# Designing a minibinder against a bacterial non-canonical purine NTP pyrophosphatase

Target sequence: MKITYVTGNKFKVYTAEKYLNPLGFTIDSIKLDIPEIQADSIEDISVYSANIASKELNKAVLVNDSGLIIPALGDFPGPYSKYVEKTIKEDGILQLMQNQKNRDAYFLEVLVYKELDKEPKVFKSLTKGSISKNKKGTDGWSYDFIFIPEGSDKTLAEYTEDERYKFFDDEAYIKLADYIKKNQ

Starting binder: GKILMEFLVKLLGQYEEAAKYIGKIFKILKEKGLEDSDPSKVKEVFKKYKDLPDKIFEAIIEVLEKM

The two are predicted to dock like this:
């Protein structure tokens, strides 16, 4: 079974394949120039993107948005995670966190599957961890250098790509696969 | 930018409870294109917003006046 995944991010494609290939799916990735919006939630951003991509391609699509959530900062960066990555980056997050005792953090992953003439379906995963005191590691993206997943004493960037994807909750991919199989 | 980070760090150093409002503050600055604006312009924008508790608003203004 084939899923059209609208993304230009090779790490997102790699992760989706790792979870969905064993469930009987193949990923066909397509990059589209969809206007980036800012909204009050990561879900709203993803739903917007899914609706546009499905209409433009005239077929069912998968999109994904993710974000870092830090309760001590009122869930910031949250829906601003991509903007913060391009501006103040992980270094800026560490500065804001320098006097925070509660270092709890979460990666929220939002998958949206949009079928033509249907309401979008939203699937979410939360990965619990904490914000490190300093940047550590040599392999990863922005927040990977400061996020220590639950059950580890290392940041995500201290792992290889093949090692780190296993720390993320796969619940959203399982539910997505079940949804698509049910509606066949 | 550098001015935005200086402001936010000073705010949290002066008033710890502002940490929970960093997202709202950041949203206002981004929506108004003020990430790199000087403190006096930022101060004028915040005078018009009512989404923040009075103590947080007062702390924002006080920090900006010192910058």
């Amino acid at each position: 079974m084939k899923i059209t995944y609208v993304t230009g991010n090779k790490f997102k494609v790699y992760t989706a394949e790792k979870y969905l290939n064993p469930l009987g799916f193949t990923i066909d990735s397509i990059k589209l120039d969809i206007p980036e919006i800012q909204a009050d939630s990561i879900e709203d951003i993803s739903v917007y993107s899914a609706n546009i991509a499905s209409k433009e391609l005239n077929k069912a699509v998968l999109v994904n948005d993710s974000g870092l959530i830090i309760p001590a900062l009122g869930d910031f960066p949250g829906p601003y995670s991509k903007y913060v990555e391009k501006t103040i980056k992980e270094d800026g997050i560490l500065q804001l966190m320098q006097n925070q005792k509660n270092r709890d953090a979460y990666f929220l992953e939002v998958l949206v599957y949009k079928e033509l003439d249907k309401e979008p379906k939203v699937f979410k995963s939360l990965t619990k961890g904490s914000i490190s005191k300093n940047k550590k590691g040599t392999d990863g993206w922005s927040y990977d250098f400061i996020f220590i997943p639950e059950g580890s004493d290392k940041t995500l960037a201290e792992y290889t790509e093949d090692e780190r994807y296993k720390f993320f909750d796969d619940e959203a991919y399982i539910k997505l696969a079940d949804y698509i199989k049910k509606n066949q | 930018g550098k001015i935005l980070m200086e402001f936010l760090v000073k705010l949290l150093g002066q008033y710890e409870e502002a940490a929970k409002y960093i997202g709202k503050i950041f949203k206002i600055l981004k929506e108004k294109g003020l990430e790199d604006s000087d403190p006096s312009k930022v101060k004028e924008v915040f005078k018009k917003y009512k989404d923040l508790p009075d103590k947080i608003f007062e702390a924002i203004i006080e920090v900006l006046e010192k910058m």

All structures here are computational predictions, and every effect on binding is calculated from them rather than measured.

## Helix 2 and the amino terminus

The first variant makes the substitution K27→R, at a binder lysine that forms a salt bridge with target D40 and rests against target Y80. Computed binding is essentially unchanged, so the starting design remains the baseline. Arginine keeps both interactions and reaches target A39, suggesting that either positive side chain serves.

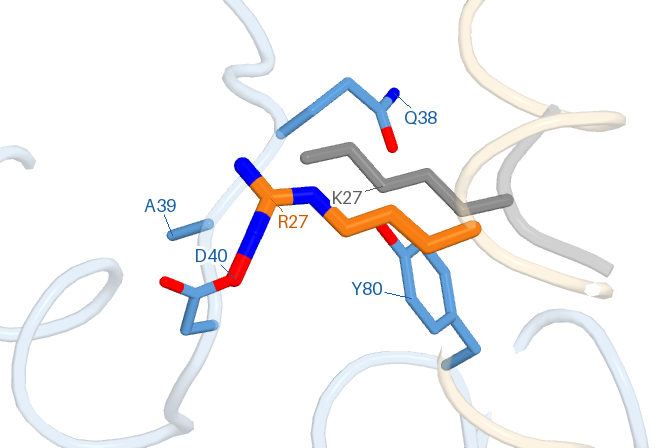
K27→R near target Q38, A39, D40 and Y80, with the old side chain gray, the new one orange and target residues blue. The close-ups each come from a single predicted structure, whose polar contacts are dashed; some don't hold up in repeat predictions, and the text doesn't count them.

In L12→M + A19→L + G23→V, the original leucine contacts target L96, while the two small residues graze the surface around target L73. Predicted affinity decreases. V23 meets target F76, but binder M5 loses target G92, Q95 and L96. Added bulk may disturb how the helices sit.

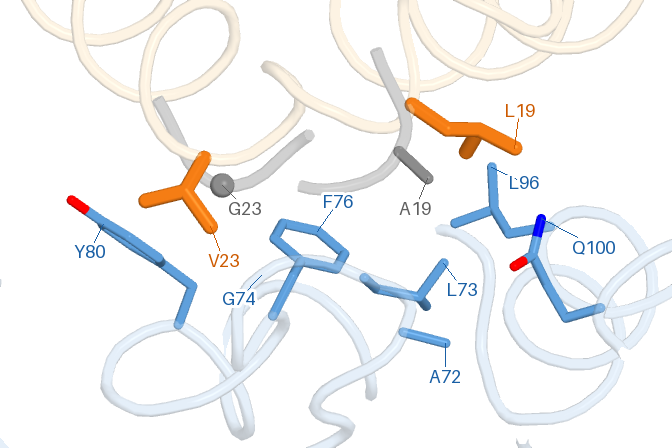
G23→V and A19→L near target L73, F76, Y80 and L96.

I3→T + L4→A + K27→R changes two residues with no steady target contact, along with the lysine paired with target D40. This variant is predicted to bind more tightly and becomes the baseline. The binder shifts: its V9 settles against target I88, G92 and L96, while its M5 gives up target G92, Q95 and L96. Since K27→R alone was neutral, the amino-terminal substitutions probably contribute, though their roles cannot be separated.

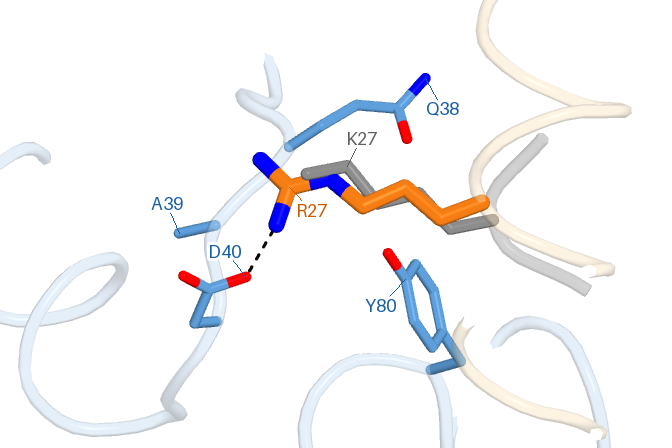
K27→R beside target Q38, A39, D40 and Y80.

## The helix junction and its neighbors

E16→K reverses the charge of a residue whose backbone hydrogen-bonds to target Q100. Computed binding goes down sharply. K16 only brushes target N99, and binder V9 loses its packing. One possible cause is repulsion from nearby target K101.

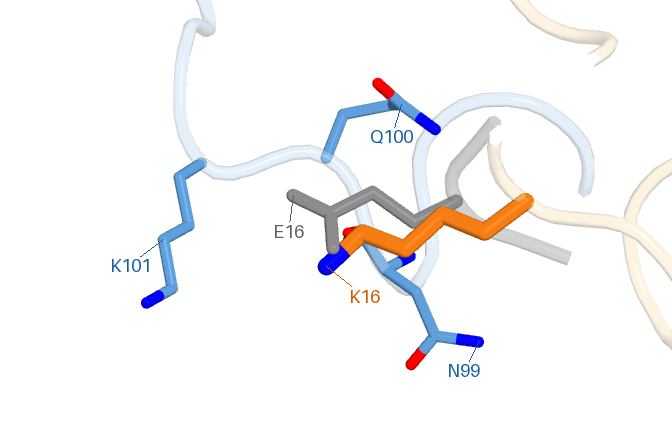
E16→K near target N99, Q100 and K101.

K10→F + E16→M + K20→R replaces the same glutamate, a lysine grazing target Q95 and another lying against target L73. The variant is predicted to bind more weakly. M16 preserves the backbone bond, F10 gains nothing, and R20 makes only glancing contact. Lost negative charge or looser packing could be responsible.

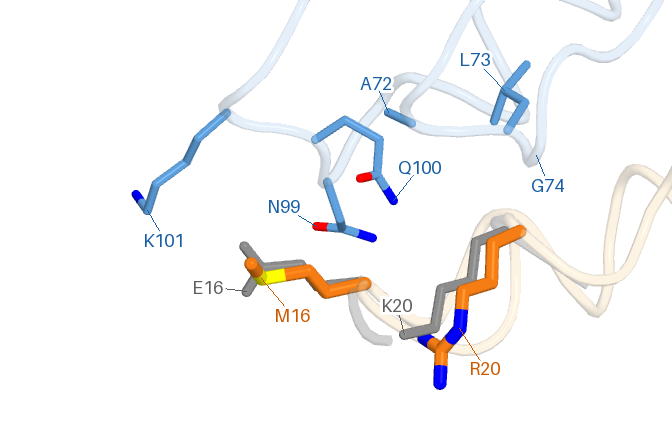
E16→M and K20→R near target L73, Q100 and their neighbors.

G13→N + G23→D + R27→G alters a glycine whose backbone hydrogen-bonds to target N99, another close to target F76 and Y80, and the partner of target D40. Predicted affinity decreases greatly, and no reliable bound arrangement emerges. Putting a carboxylate beside aromatic rings while removing a salt bridge is plausibly costly, but no single cause can be assigned.

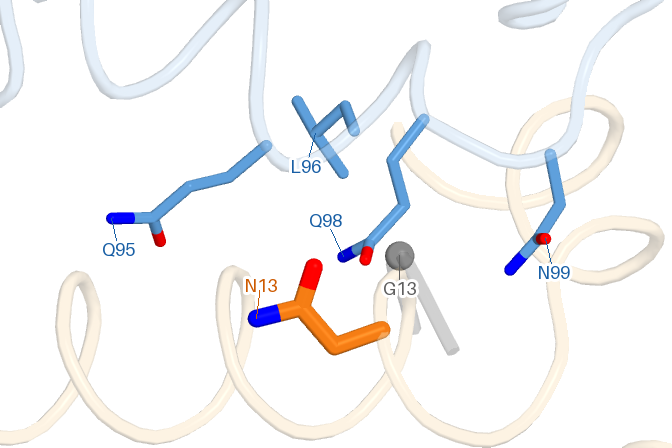
G13→N, overlaid on the earlier design's pose, near target Q95, L96, Q98 and N99.

L12→I + A19→L + R27→K changes two residues lightly touching target L96, plus the arginine paired with target D40. The combination is predicted to destabilize the complex severely. K27 keeps the salt bridge and L19 meets target Q100, but the binder shifts, losing its G13 hydrogen bond and part of its V9 packing. Both variants containing L19 fare poorly, hinting that space there is limited.

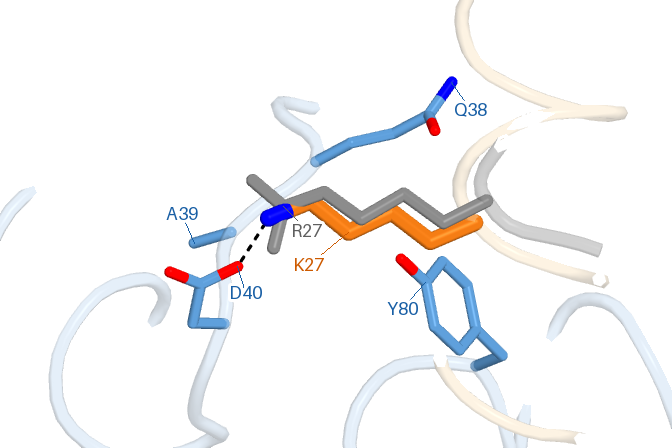
R27→K beside target Q38, A39, D40 and Y80.

G13→I changes only the glycine bonded to target N99. Computed binding falls steeply. Binder positions 13 and 14 both lose their backbone bonds to that asparagine, and binder V9 leaves target I88 and G92. A branched side chain probably prevents the backbone from approaching closely.

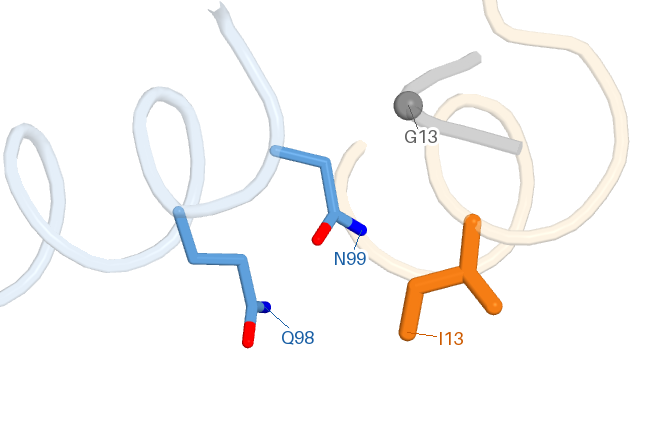
G13→I near target Q98 and N99, with the old binder overlaid on the new pose.

## The outer surface

K47→E reverses a charge on binder helix 3, which makes no steady target contact at this position. Predicted affinity stays about level, and the substitution is not retained. Glutamate also finds no partner, which likely explains the indifference.

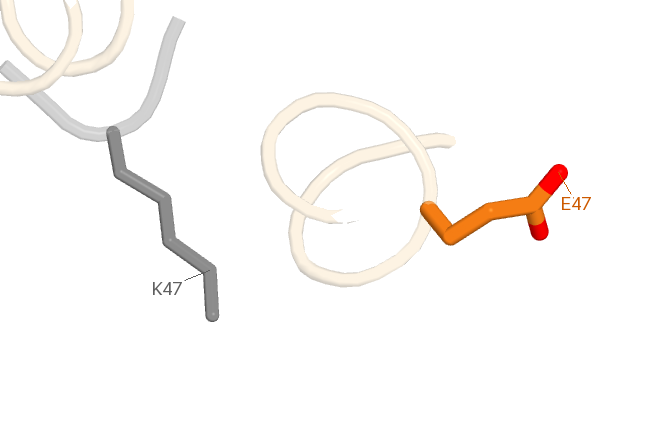
K47→E, with the old binder overlaid on the new pose and no target residue close enough to draw.

## Around target L96, N99 and Q100

L12→Y places an aromatic ring where leucine just reaches target L96. The variant is predicted to bind far more weakly, and its placement on the target is uncertain. Tyrosine may be too large for this site, though there are no dependable contacts to confirm it.

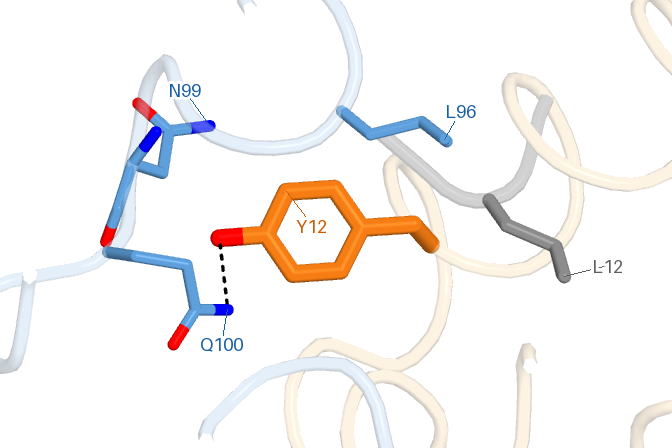
L12→Y near target L96, N99 and Q100.

E16→H again replaces the glutamate whose backbone bonds to target Q100. A large decrease in predicted affinity follows. Histidine lies against target N99 and Q100, but the hydrogen bond and the binder's V9 packing disappear. All three replacements of E16 remove its negative charge, so that charge may matter.

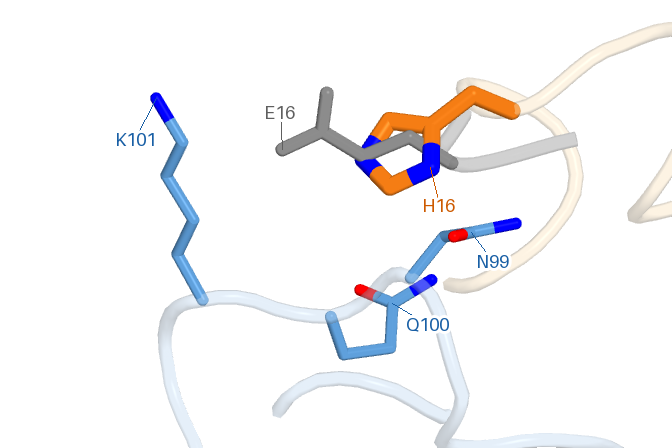
E16→H near target N99, Q100 and K101.

G13→V gives the glycine bonded to target N99 a small branched side chain. Computed binding goes down, though less than with isoleucine. V13 merely skims target Q98, and binder V9 loses its packing as binder M5 and L12 move onto target L96. Crowding again seems likely, eased by the smaller side chain.

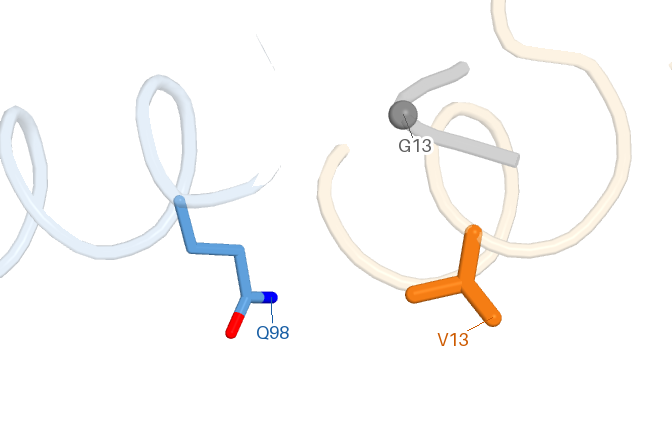
G13→V near target Q98, with the old binder overlaid on the new pose.

I22→A shortens a side chain nestled against target F76 and L96. This is predicted to destabilize the complex greatly. Alanine contacts target L73 instead, and new backbone bonds form with target A72 and L73, but the binder loses its G13 bond and some V9 packing. Isoleucine's hydrophobic bulk appears to hold both helices in position.

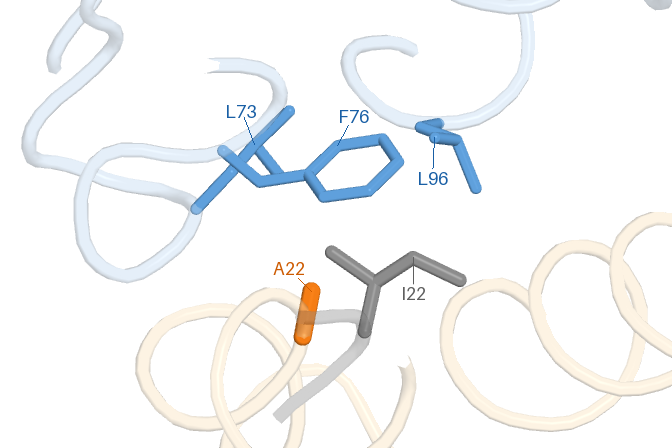
I22→A among target L73, F76 and L96.

Q14→T changes the other residue whose backbone hydrogen-bonds to target N99. Predicted affinity increases, making this the new baseline. T14 keeps the bond, binder M5 gains target Y83 and T87, and binder L12 closes onto target L96. Meanwhile, binder E16 loses its bond to target Q100, and binder F26 leaves target Y80. The benefit seems indirect, perhaps arising from better seating of helix 1.

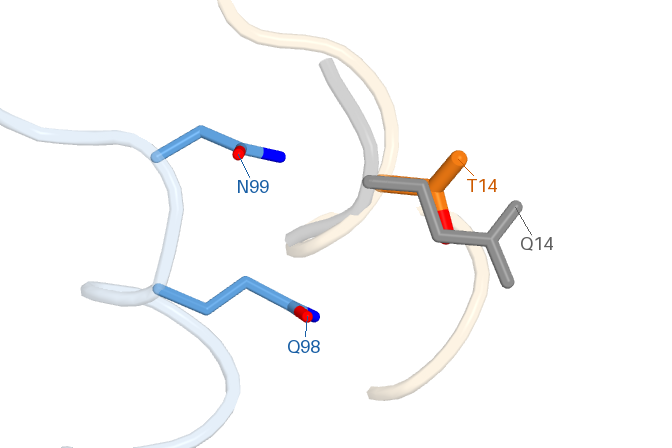
Q14→T beside target Q98 and N99.

## Target Y83 and the N99 loop

M5→L + G13→P + A59→E replaces the methionine lying across target Y83, T87 and I88, the glycine bonded to target N99, and an alanine outside the interface. Computed binding drops markedly. P13 keeps the backbone bond and contacts target L96 and Q98, yet binder T14 loses its own bond and L5 misses target T87. Proline may distort the helix end, although its effect is not isolated.

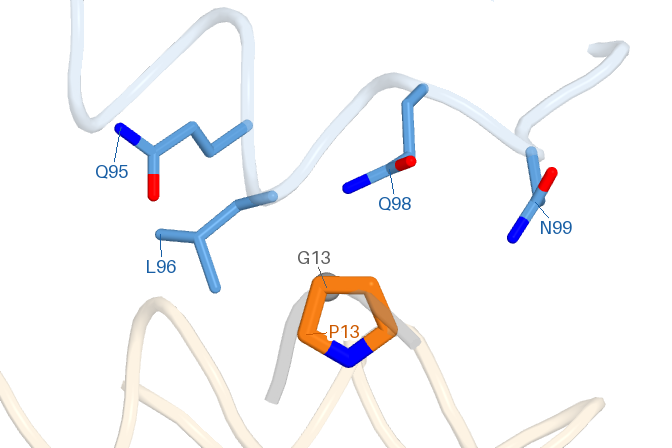
G13→P near target Q95, L96, Q98 and N99.

G13→V + L29→I + S37→E alters that glycine, a leucine grazing target Y83, and a loop serine with no steady target partner. The result is predicted to bind much more weakly. None of the new residues holds a target contact, and the binder shifts, pulling its M5 off target Y83 and T87. Valine's earlier cost makes it a likely contributor.

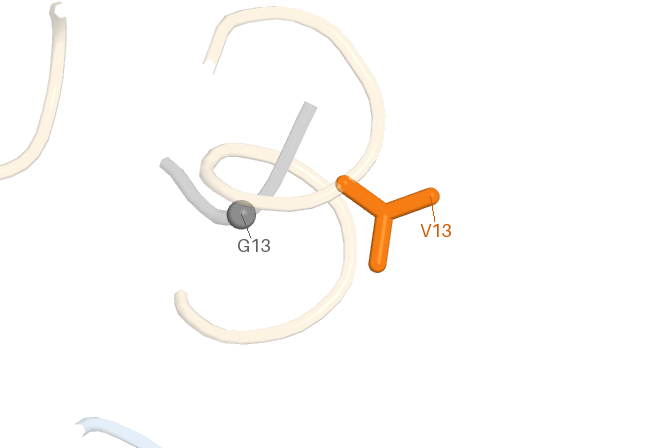
G13→V, with the old binder overlaid on the new pose and no target residue within drawing range.

## What the target wants from a binder

The best design carries I3→T + L4→A + Q14→T + K27→R and is predicted to bind far more tightly than the starting binder, with a confidently modelled interface.

Final binder: GKTAMEFLVKLLGTYEEAAKYIGKIFRILKEKGLEDSDPSKVKEVFKKYKDLPDKIFEAIIEVLEKM

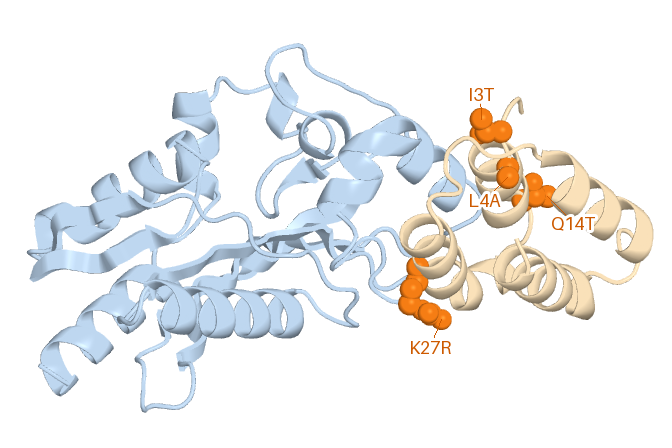
The final complex, with the target pale blue, the binder pale orange and side chains that differ from the start as orange spheres.

The predictions favor a hydrophobic face spanning two helices. On helix 1, binder M5, V9 and L12 cover the target surface from Y83 and I88 to L96. On helix 2, binder A19, I22 and F26 engage a patch that includes target L73, F76 and V84. Position 22 appears to need hydrophobic bulk, whereas positions 19 and 23 probably do best small, judging from combined substitutions.

At one polar edge, the models favor binder G13 and T14, both backbone-bonded to target N99, with glutamate at position 16. At the other, binder K30 forms a salt bridge with target E36, binder E35 hydrogen-bonds to target Y83, and either lysine or arginine suits position 27 beside target Y80.

The predictions argue against adding a side chain at binder position 13, placing tyrosine at 12, replacing E16 or trimming I22 to alanine. Variants that gain contacts while unseating V9 or breaking the bonds to target N99 consistently lose computed binding.